# Editing a minibinder against a Gcp-like domain-containing protein

The target is a Gcp-like domain-containing protein from the Patescibacteria group.

Target sequence: MKALAILAQDINRLTVGWVEDGGLVRETEFASGPESCLSSIDRFLKEQGRSIDEAEAVLVVNGPGAFTAIRASTTLANAIAFARSIPVHTAENPTRLPLRELVAAGAFRPGNGYAVPVYDRPPHITLPKRV

Starting binder sequence: QKTFEEKVEEEGLSEEEIEEINKLLDEIAIMAANPKEKEKYIKKIKELKKEKPELFKKYFNVEDPEEPIKKFFASAKKGKLNLDNLEKLLKIFQ

Folding the sequences together gives this model.
């Protein structure tokens, strides 16, 4: 099974990987924010002469992580999977293992076939003091 | 560019406004997995824009989030992954 893997638990770091038959073939870490997630993935694939059309699944770390990073990466995984009619496999990564360890451990599970974001904490806003 | 967390901190939002925005952003994140609910989410976005235009302008990074959503689903139904439409969809979250 050929798969695109996405790990973005922080707003300034994105790891993209290519997985074949449960083995990590290639990974690249980008100093990228959520706004550059798609362009980084596109560059990753093009540099290997690959197309997203070769993917038979999308693997995504659905959290926990920063809100913006997790929303962007999970939305991207779900959108690619829908457009390609392929499943999403997810892994929660609370101990912040690198992608190669998650792949080696078989951490990505099919679940319901889509990613649901998990955050480091609930969206938190300190409410103004009531007077 | 400010993150969602920074925008929320600066605005002094009510508890109800915080919950409404977070629910809508989470629904958009899983929208591709729930295509039957697409029109429901577009309707919620339109209602927010109409009822709370200043809140909408601050938290949505696009003037019309309906267009990127509709374009994404239109090309995806034809079996096409349009990278420009996908990028515009992701800008909603910036």
């Amino acid at each position: 099974m050929k798969a695109l893997a996405i790990l973005a638990q922080d707003i300034n770091r994105l790891t993209v990987g290519w997985v074949e038959d449960g083995g990590l073939v290639r990974e690249t870490e980008f100093a990228s924010g959520p706004e550059s997630c798609l362009s980084s993935i596109d560059r990753f694939l093009k540099e290997q002469g690959r197309s997203i059309d070769e993917a038979e699944a999308v693997l995504v770390v659905n959290g926990p992580g920063a809100f913006t990073a997790i929303r962007a990466s999970t939305t991207l995984a779900n959108a690619i999977a829908f457009a390609r009619s392929i499943p999403v496999h997810t892994a929660e990564n609370p101990t912040r293992l690198p992608l190669r360890e998650l792949v080696a451990a078989g951490a990505f599970r099919p679940g319901n076939g889509y990613a649901v974001p998990v955050y480091d904490r609930p969206p938190h806003i300190t409410l103004p003091k009531r007077v | 560019q400010k993150t969602f967390e920074e925008k929320v901190e600066e605005e002094g939002l009510s508890e109800e406004e915080i919950e409404e925005i977070n629910k809508l952003l989470d629904e958009i994140a899983i929208m591709a997995a729930n295509p039957k609910e697409k029109e429901k989410y577009i309707k919620k976005i339109k209602e927010l824009k109409k009822e709370k235009p200043e809140l909408f302008k601050k938290y949505f990074n696009v003037e019309d989030p309906e267009e990127p959503i509709k374009k994404f689903f239109a090309s995806a139904k034809k079996g096409k992954l349009n990278l420009d439409n996908l990028e515009k969809l992701l800008k909603i979250f910036q």

Every structure and outcome here is computed, and none comes from a measurement of binding.

What happens when the binder receives p.Thr3Asn and p.Lys80Ile? Both positions lie in loops, with Thr3 grazing target Ile11 and Thr68, and Lys80 grazing target Ala83. The variant is predicted to weaken binding relative to the parent sequence, meaning the leading design at the time, and is dropped. It cannot be placed reliably on the target, which such faint original contacts do little to explain.

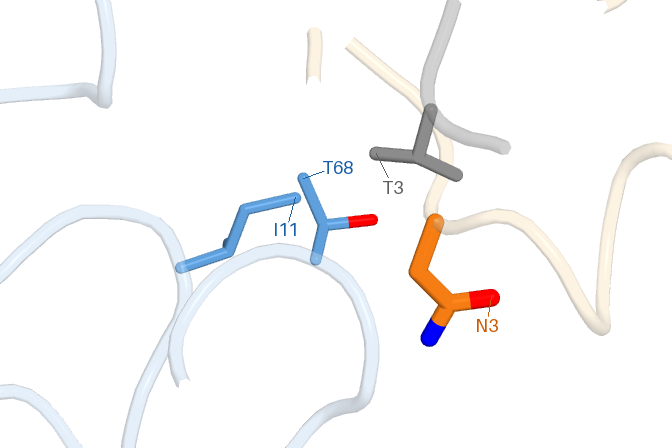
The edit p.Thr3Asn is shown near target Ile11 and Thr68, with the old side chain gray, the new one orange and target residues blue. Here and below, any dashes link polar atoms that lie close in one sampled model; the text counts only contacts that most of the models share.

How do p.Glu5Ala and p.Leu86Lys affect the complex? In binder helix 1, Glu5 rests against target Phe67 and hydrogen-bonds to its backbone, while Leu86 in helix 6 meets target Leu38 and Leu76. Computed binding goes down sharply, and both edits are discarded. No dependable bound structure emerges. Alanine cannot make the side-chain hydrogen bond, and lysine brings charge to a hydrophobic patch, so either could be responsible.

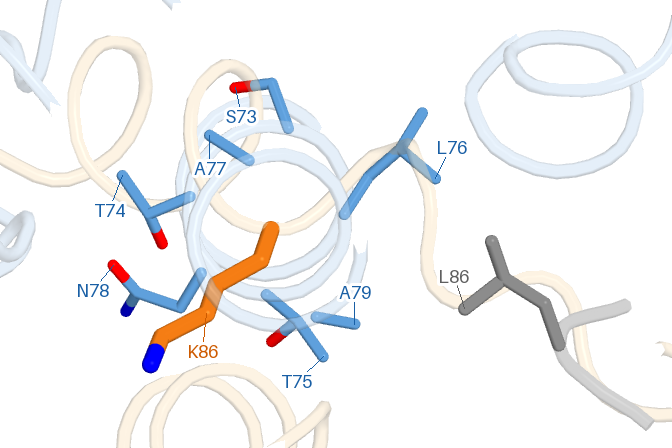
The edit p.Leu86Lys is laid onto the parent's pose beside target residues Ser73 to Ala79.

What follows from p.Glu9Arg, p.Ile18Val and p.Phe72Leu? Binder Glu9 and Ile18, in helices 1 and 2, have no consistent target partner, but Phe72 in helix 5 covers target Ala79, Phe82 and Ala83. The variant is far inferior by the score and is set aside. Its placement is uncertain. Losing the broad aromatic ring is a plausible cause, though the other edits may contribute.

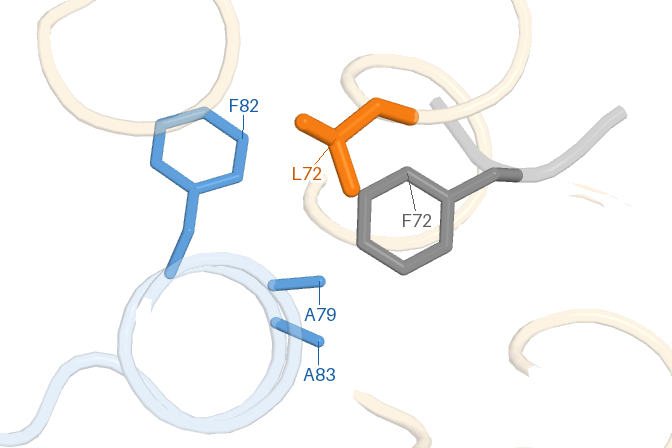
The edit p.Phe72Leu appears with target Ala79, Phe82 and Ala83.

How does the binder respond to p.Glu15Pro, p.Ala32Gly and p.Pro35Leu? In helix 2, Glu15 makes no regular contact and Ala32 touches target Asn78 and Phe82. Pro35, in the following loop, also meets Phe82. Computed binding is essentially unchanged, so the parent sequence stays. Pro15 remains free of the target, Gly32 only brushes Phe82, and Leu35 keeps that contact, while binder Phe72 loses target Phe82 and Ala83. This edge of the interface seems to tolerate some rearrangement.

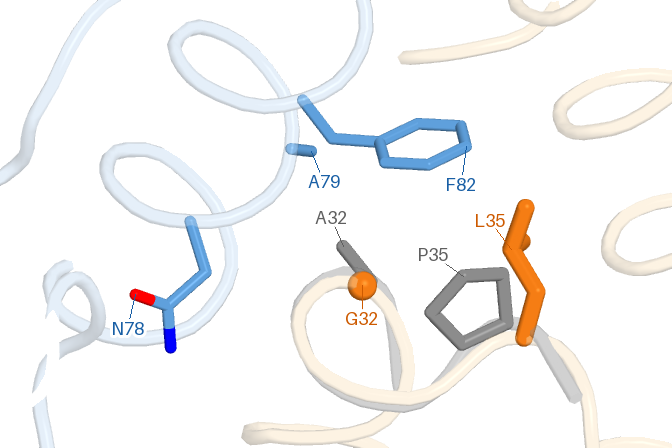
The edits p.Ala32Gly and p.Pro35Leu are drawn with target Asn78, Ala79 and Phe82.

What is the effect of p.Glu5Asp, p.Ala32Ile and p.Ala33Ser? Binder Glu5 engages target Phe67, Ala32 touches target Asn78 and Phe82, and Ala33 in helix 2 meets target Tyr114. The combination is predicted to strengthen binding and becomes the parent sequence. Asp5 stays against Phe67 and hydrogen-bonds to the backbone and side chain of target Thr68. Ile32 meets target Asn78 and Ala79, Ser33 retains Tyr114, and binder Asp26 gains target Pro117. The shorter acid may fit the Thr68 site better, but no edit can take the credit alone.

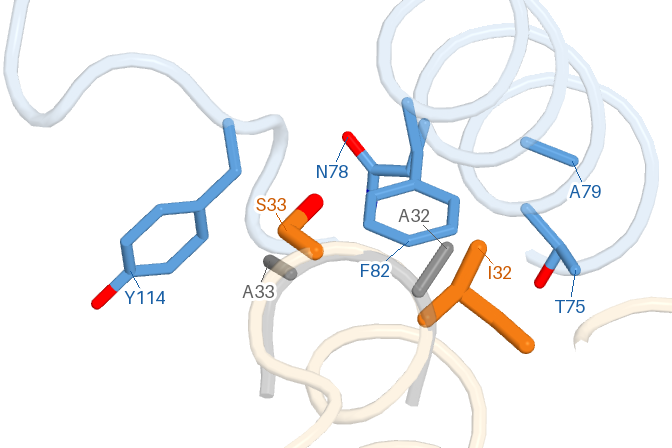
The edits p.Ala32Ile and p.Ala33Ser are shown among target Thr75, Asn78, Ala79, Phe82 and Tyr114.

What do p.Ile30Leu and p.Gln94Leu do? Binder Ile30 in helix 2 lies against target Tyr114 and Val116, and the terminal Gln94 against target Pro34 and Glu35. The pair is predicted to stabilize the complex, and both edits are carried forward. Leu30 exchanges Val116 for target Pro117, while Leu94 keeps the same partners. Binder Ala29 gains target Thr75, although Ala29 and Ile32 lose target Asn78 and Asp26 loses Pro117. Leucine may suit the helix better at 30, or the nonpolar proline ring at 94.

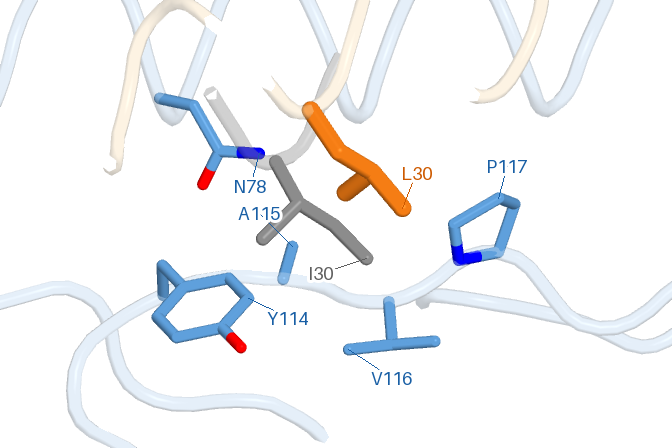
The edit p.Ile30Leu is pictured with target Asn78, Tyr114, Val116 and Pro117.

How does a variant with p.Glu15Leu and p.Phe72Ile fare? In this parent sequence, binder Glu15 touches target His124 and Ile125, and Phe72 spans target Ala79, Phe82 and Ala83. Computed binding falls a long way, and neither edit is kept. Leu15 retains only Ile125, and Ile72 has no lasting hold on the target. New contacts from binder Ile18, Ile32 and Leu90 do not compensate. As with the earlier leucine, a smaller aliphatic side chain may be a poor substitute for the ring at 72.

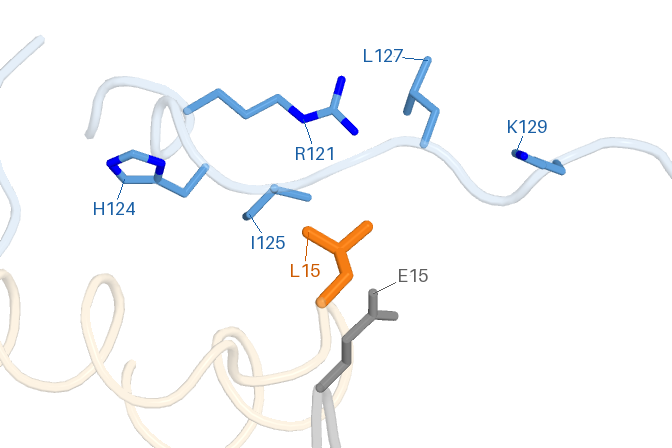
The edit p.Glu15Leu is displayed near target Arg121, His124 and Ile125.

What comes of p.Asn22Glu, p.Ser33Leu and p.Ala76Tyr? Binder Asn22 in helix 2 touches target Phe67 and hydrogen-bonds to target Arg71. Ser33 meets target Tyr114, and Ala76 in helix 5 sits against target Phe82 and Ala83. These edits are predicted to destabilize the complex greatly and are rejected. Glu22 loses the Arg71 bond, Leu33 adds target Asn78, and Tyr76 keeps alanine's partners. Binder Thr3 and Asp5 let go of target Thr68, suggesting that added bulk may shift the whole binder.

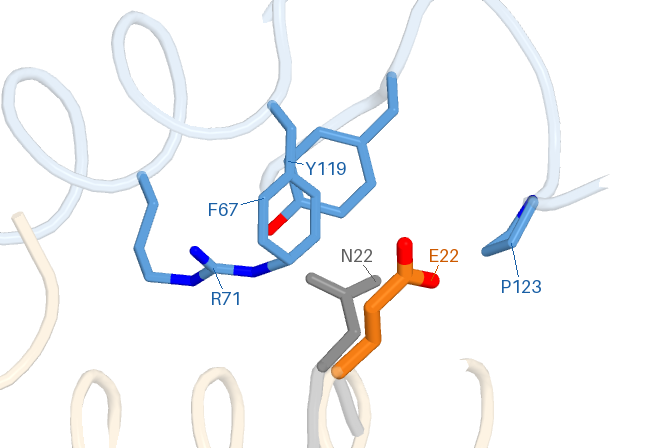
The edit p.Asn22Glu is shown with target Phe67, Arg71, Tyr119 and Pro123.

Where do p.Glu15Pro, p.Ala76Leu and p.Gly79Phe lead? Binder Glu15 meets target His124 and Ile125, Ala76 meets target Phe82 and Ala83, and the loop residue Gly79 has no regular partner. By the score, the result is much inferior, and the parent sequence stands. The binder has no trustworthy placement. Since Pro15 was tolerated in an earlier background, crowding at 76 or loss of glycine's flexibility at 79 seems more likely.

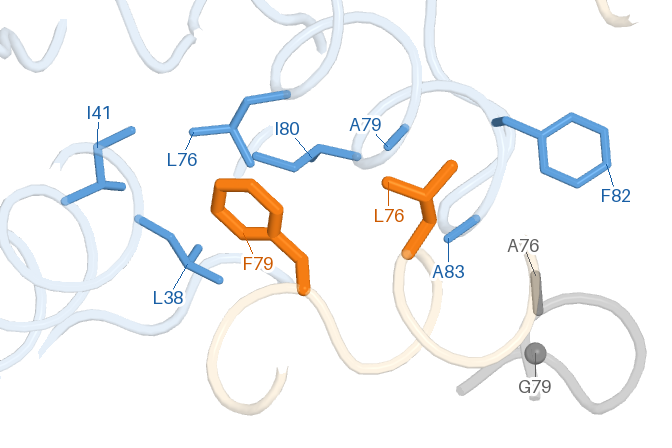
The edits p.Ala76Leu and p.Gly79Phe are laid onto the parent's pose near target Ala79, Ile80, Phe82 and Ala83.

What does p.Ala29Val do on its own? Binder Ala29, in helix 2, faces target Thr75. Computed binding hardly moves, and alanine is retained. Val29 touches target Thr74 and Pro117 instead. Binder Asn22, Leu30 and Ile32 gain contacts, while Phe72 loses target Ala83. There appears to be room for a slightly larger side chain, without a net benefit.

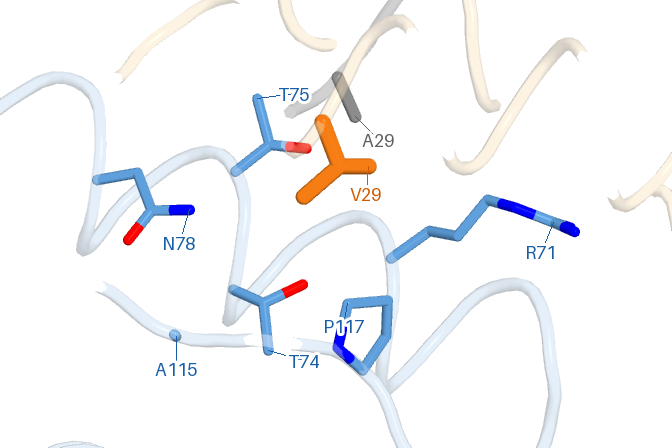
The edit p.Ala29Val appears among target Thr74, Thr75, Asn78 and Pro117.

How do p.Phe73Lys and p.Leu94Gln change the prediction? Binder Phe73 in helix 5 leans on target Phe82, and Leu94 on target Pro34 and Glu35. They are predicted to weaken binding and go no further. Lys73 still reaches Phe82, Gln94 keeps only Glu35, and binder Ile32 loses target Ala79. Both edits make a hydrophobic contact more polar, which could account for the decline.

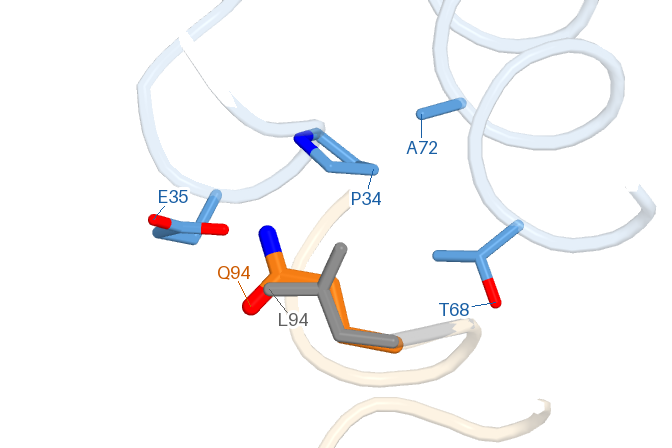
The edit p.Leu94Gln is drawn with target Pro34, Glu35, Thr68 and Ala72.

What results from p.Asn22Pro and p.Ile32Lys? Binder Asn22 touches target Phe67 and bonds to target Arg71, while Ile32 touches target Ala79. The variant is about level by the score, leaving the parent sequence in place. Pro22 meets target Pro123, and Lys32 only skims target Tyr114. Binder Ala29, Leu30 and Met31 gain contacts as Ser33, Pro35 and Phe72 lose some. The Asn22 hydrogen bond thus looks dispensable here, so its loss alone probably does not explain the Glu22 variant.

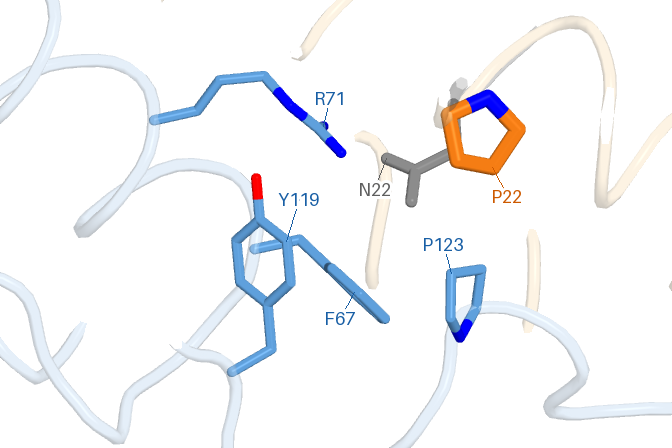
The edit p.Asn22Pro is pictured beside target Phe67, Arg71, Tyr119 and Pro123.

How does the complex respond to p.Ile32Pro and p.Phe73Tyr? Binder Ile32 contacts target Ala79, and Phe73 contacts target Phe82. Computed binding goes down, and the pair is abandoned. Pro32 meets target Asn78 and Ala79, and Tyr73 stays on Phe82, yet the distant binder Asp5 loses its hydrogen bonds to target Thr68. Proline may distort helix 2, or the added hydroxyl may fit poorly; this variant cannot separate the two.

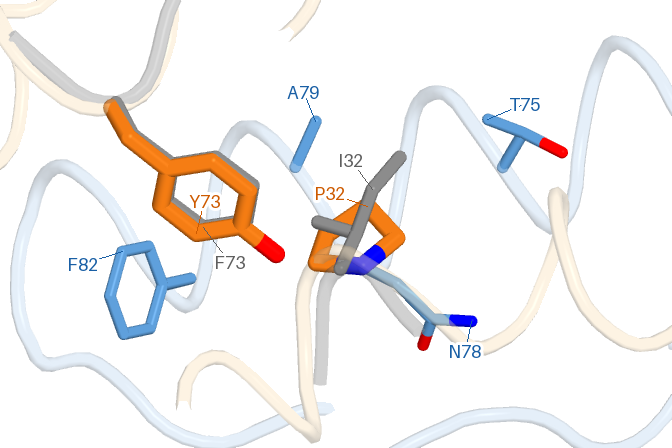
The edits p.Ile32Pro and p.Phe73Tyr are shown with target Thr75, Asn78, Ala79 and Phe82.

What difference does p.Leu90Ile make? Binder Leu90 in helix 6 rests on target Thr75 and Leu76. The edit is predicted to leave binding much as it was and is not adopted. Ile90 keeps both partners and adds target Ala72, while binder Ile18 gains target Phe67. Either isomer apparently supplies the hydrophobic surface this site accepts.

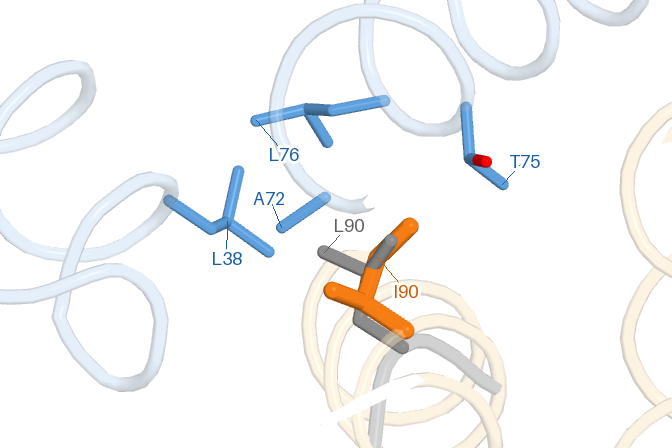
The edit p.Leu90Ile is displayed against target Leu38, Ala72, Thr75 and Leu76.

What about p.Leu25Tyr together with p.Leu90Lys? Binder Leu25 in helix 2 lies along target Arg71, and Leu90 meets target Thr75 and Leu76. The variant is inferior by the score and is passed over. Tyr25 stays on Arg71, and Lys90 leaves Thr75 and hydrogen-bonds to the backbone of target Pro34 and Glu35. However, binder Asp26 loses its salt bridge to Arg71 and its packing against target Tyr119. That disruption, or the charge beside Leu76, may outweigh the new bonds.

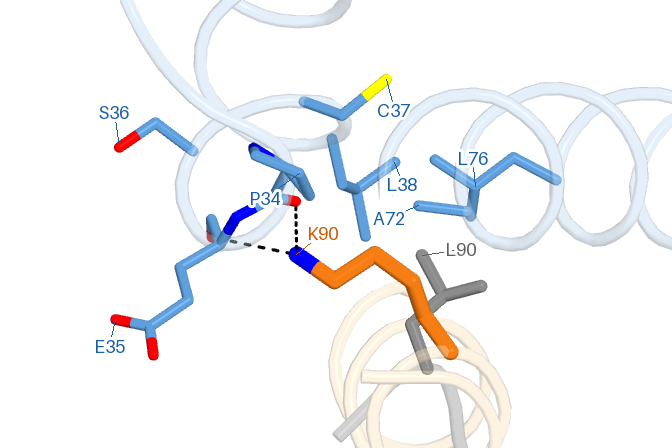
The edit p.Leu90Lys appears with target Pro34, Glu35, Ala72 and Leu76.

What happens with p.Phe4Glu, p.Asp5Gln and p.Leu83Lys? Binder Phe4 and Asp5 in helix 1 both touch target Phe67 and hydrogen-bond to target Thr68, Phe4 through a backbone bond. Leu83 in helix 6 lightly brushes target Leu38 and Asp42. The edits are predicted to weaken binding severely, and none is retained. The bound arrangement becomes uncertain. Removing the aromatic ring and the short acid together may undo the hold of helix 1, though Lys83 could also matter.

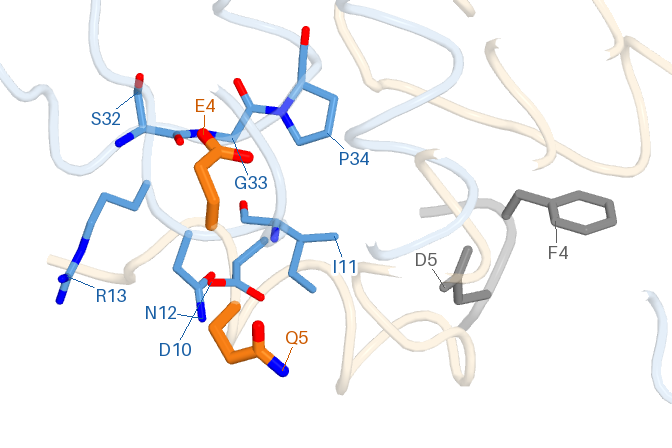
The edits p.Phe4Glu and p.Asp5Gln are laid onto the parent's pose near target Asp10 to Arg13 and Ser32 to Pro34.

How do p.Glu15Pro, p.Ala29Leu and p.Ile32Gly play out? Along binder helix 2, Glu15 meets target His124 and Ile125, Ala29 meets target Thr75, and Ile32 meets target Ala79. A large destabilization of the complex is predicted, so the parent sequence remains. Pro15 and Gly32 make only glancing contacts, Leu29 reaches target Arg71 as well as Thr75, and binder Pro35 and Phe72 lose target Phe82. Pro15 and Gly32 were tolerated together before, which points toward excess bulk at 29, although the background differs.

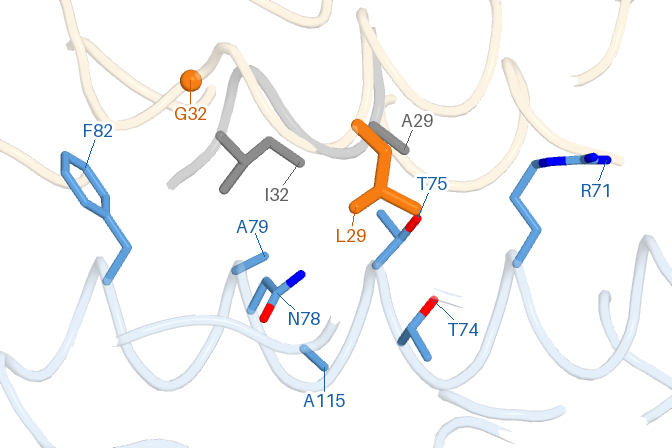
The edits p.Ala29Leu and p.Ile32Gly are drawn among target Arg71, Thr75, Ala79 and Phe82.

What is the outcome of p.Phe4Trp and p.Asp5Ser? Binder Phe4 and Asp5 both engage target Phe67 and Thr68. Computed binding declines, and the edits are left behind. Trp4 touches Phe67 and target Pro122, and Ser5 touches target Pro123. The hydrogen bonds to Thr68 disappear, as does the contact binder Thr3 made with it. Helix 1 seems to shift away from a useful polar anchor.

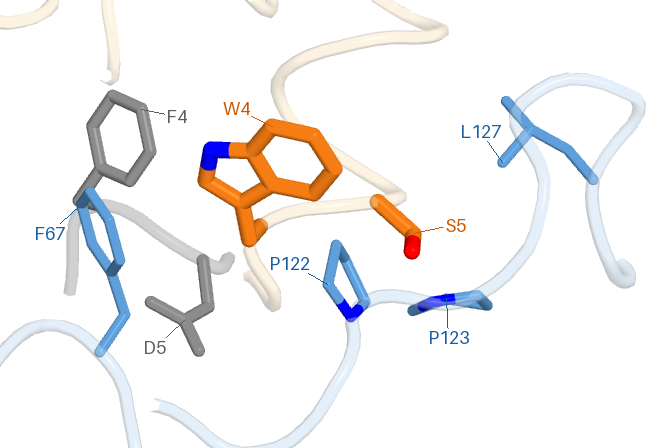
The edits p.Phe4Trp and p.Asp5Ser are shown near target Phe67, Pro122 and Pro123, with the parent laid onto the variant's pose.

What does p.Val8Ile change? Binder Val8 sits in helix 1 without a persistent target contact. This single edit is predicted to strengthen binding and is kept. Ile8 reaches target Phe67 and Pro123. Binder Phe4 also gains Pro123, and Glu19 hydrogen-bonds to target His124, although Phe72 loses target Ala83. The extra carbon probably lets the side chain bridge a small hydrophobic gap.

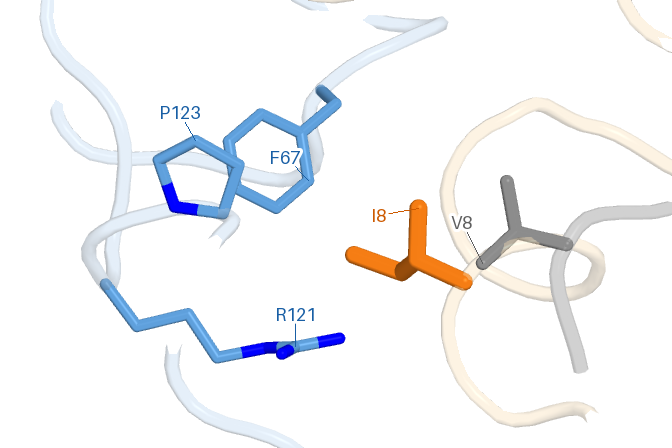
The edit p.Val8Ile is pictured with target Phe67, Arg121 and Pro123.

This last variant is the best overall, far superior to the start by the score and with a confidently predicted interface. It carries p.Glu5Asp, p.Val8Ile, p.Ile30Leu, p.Ala32Ile, p.Ala33Ser and p.Gln94Leu.

Final binder sequence: QKTFDEKIEEEGLSEEEIEEINKLLDEIALMISNPKEKEKYIKKIKELKKEKPELFKKYFNVEDPEEPIKKFFASAKKGKLNLDNLEKLLKIFL

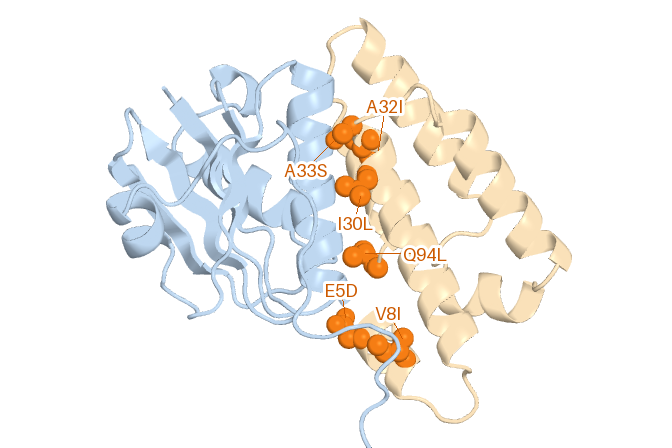
The whole final complex has the target in pale blue, the binder in pale orange and the side chains that differ from the start as orange spheres.

What, then, does this target want from a binder? Around target Phe67 and Pro123, the predictions favor hydrophobic side chains, with Phe at binder position 4 and Ile at 8, alongside Asp5 bonding to target Thr68. Only the benefit of Ile8 is shown in isolation. In helix 2, they favor preserving Asp26 against target Arg71 and Tyr119, a small residue at 29, and Leu30 beside target Tyr114. Positions 22 and 32 appear more forgiving.

Over target Ala79, Phe82 and Ala83, the predictions favor phenylalanine at binder positions 72 and 73 and a compact Ala76. They also favor aliphatic residues at 86 and 90 against target Leu38, Thr75 and Leu76, with Leu94 near target Pro34. They argue against lysine on these hydrophobic patches, added bulk at 76, a smaller side chain at 72 and edits that break the Thr68 hydrogen bonds, though each of these warnings rests on variants with several edits.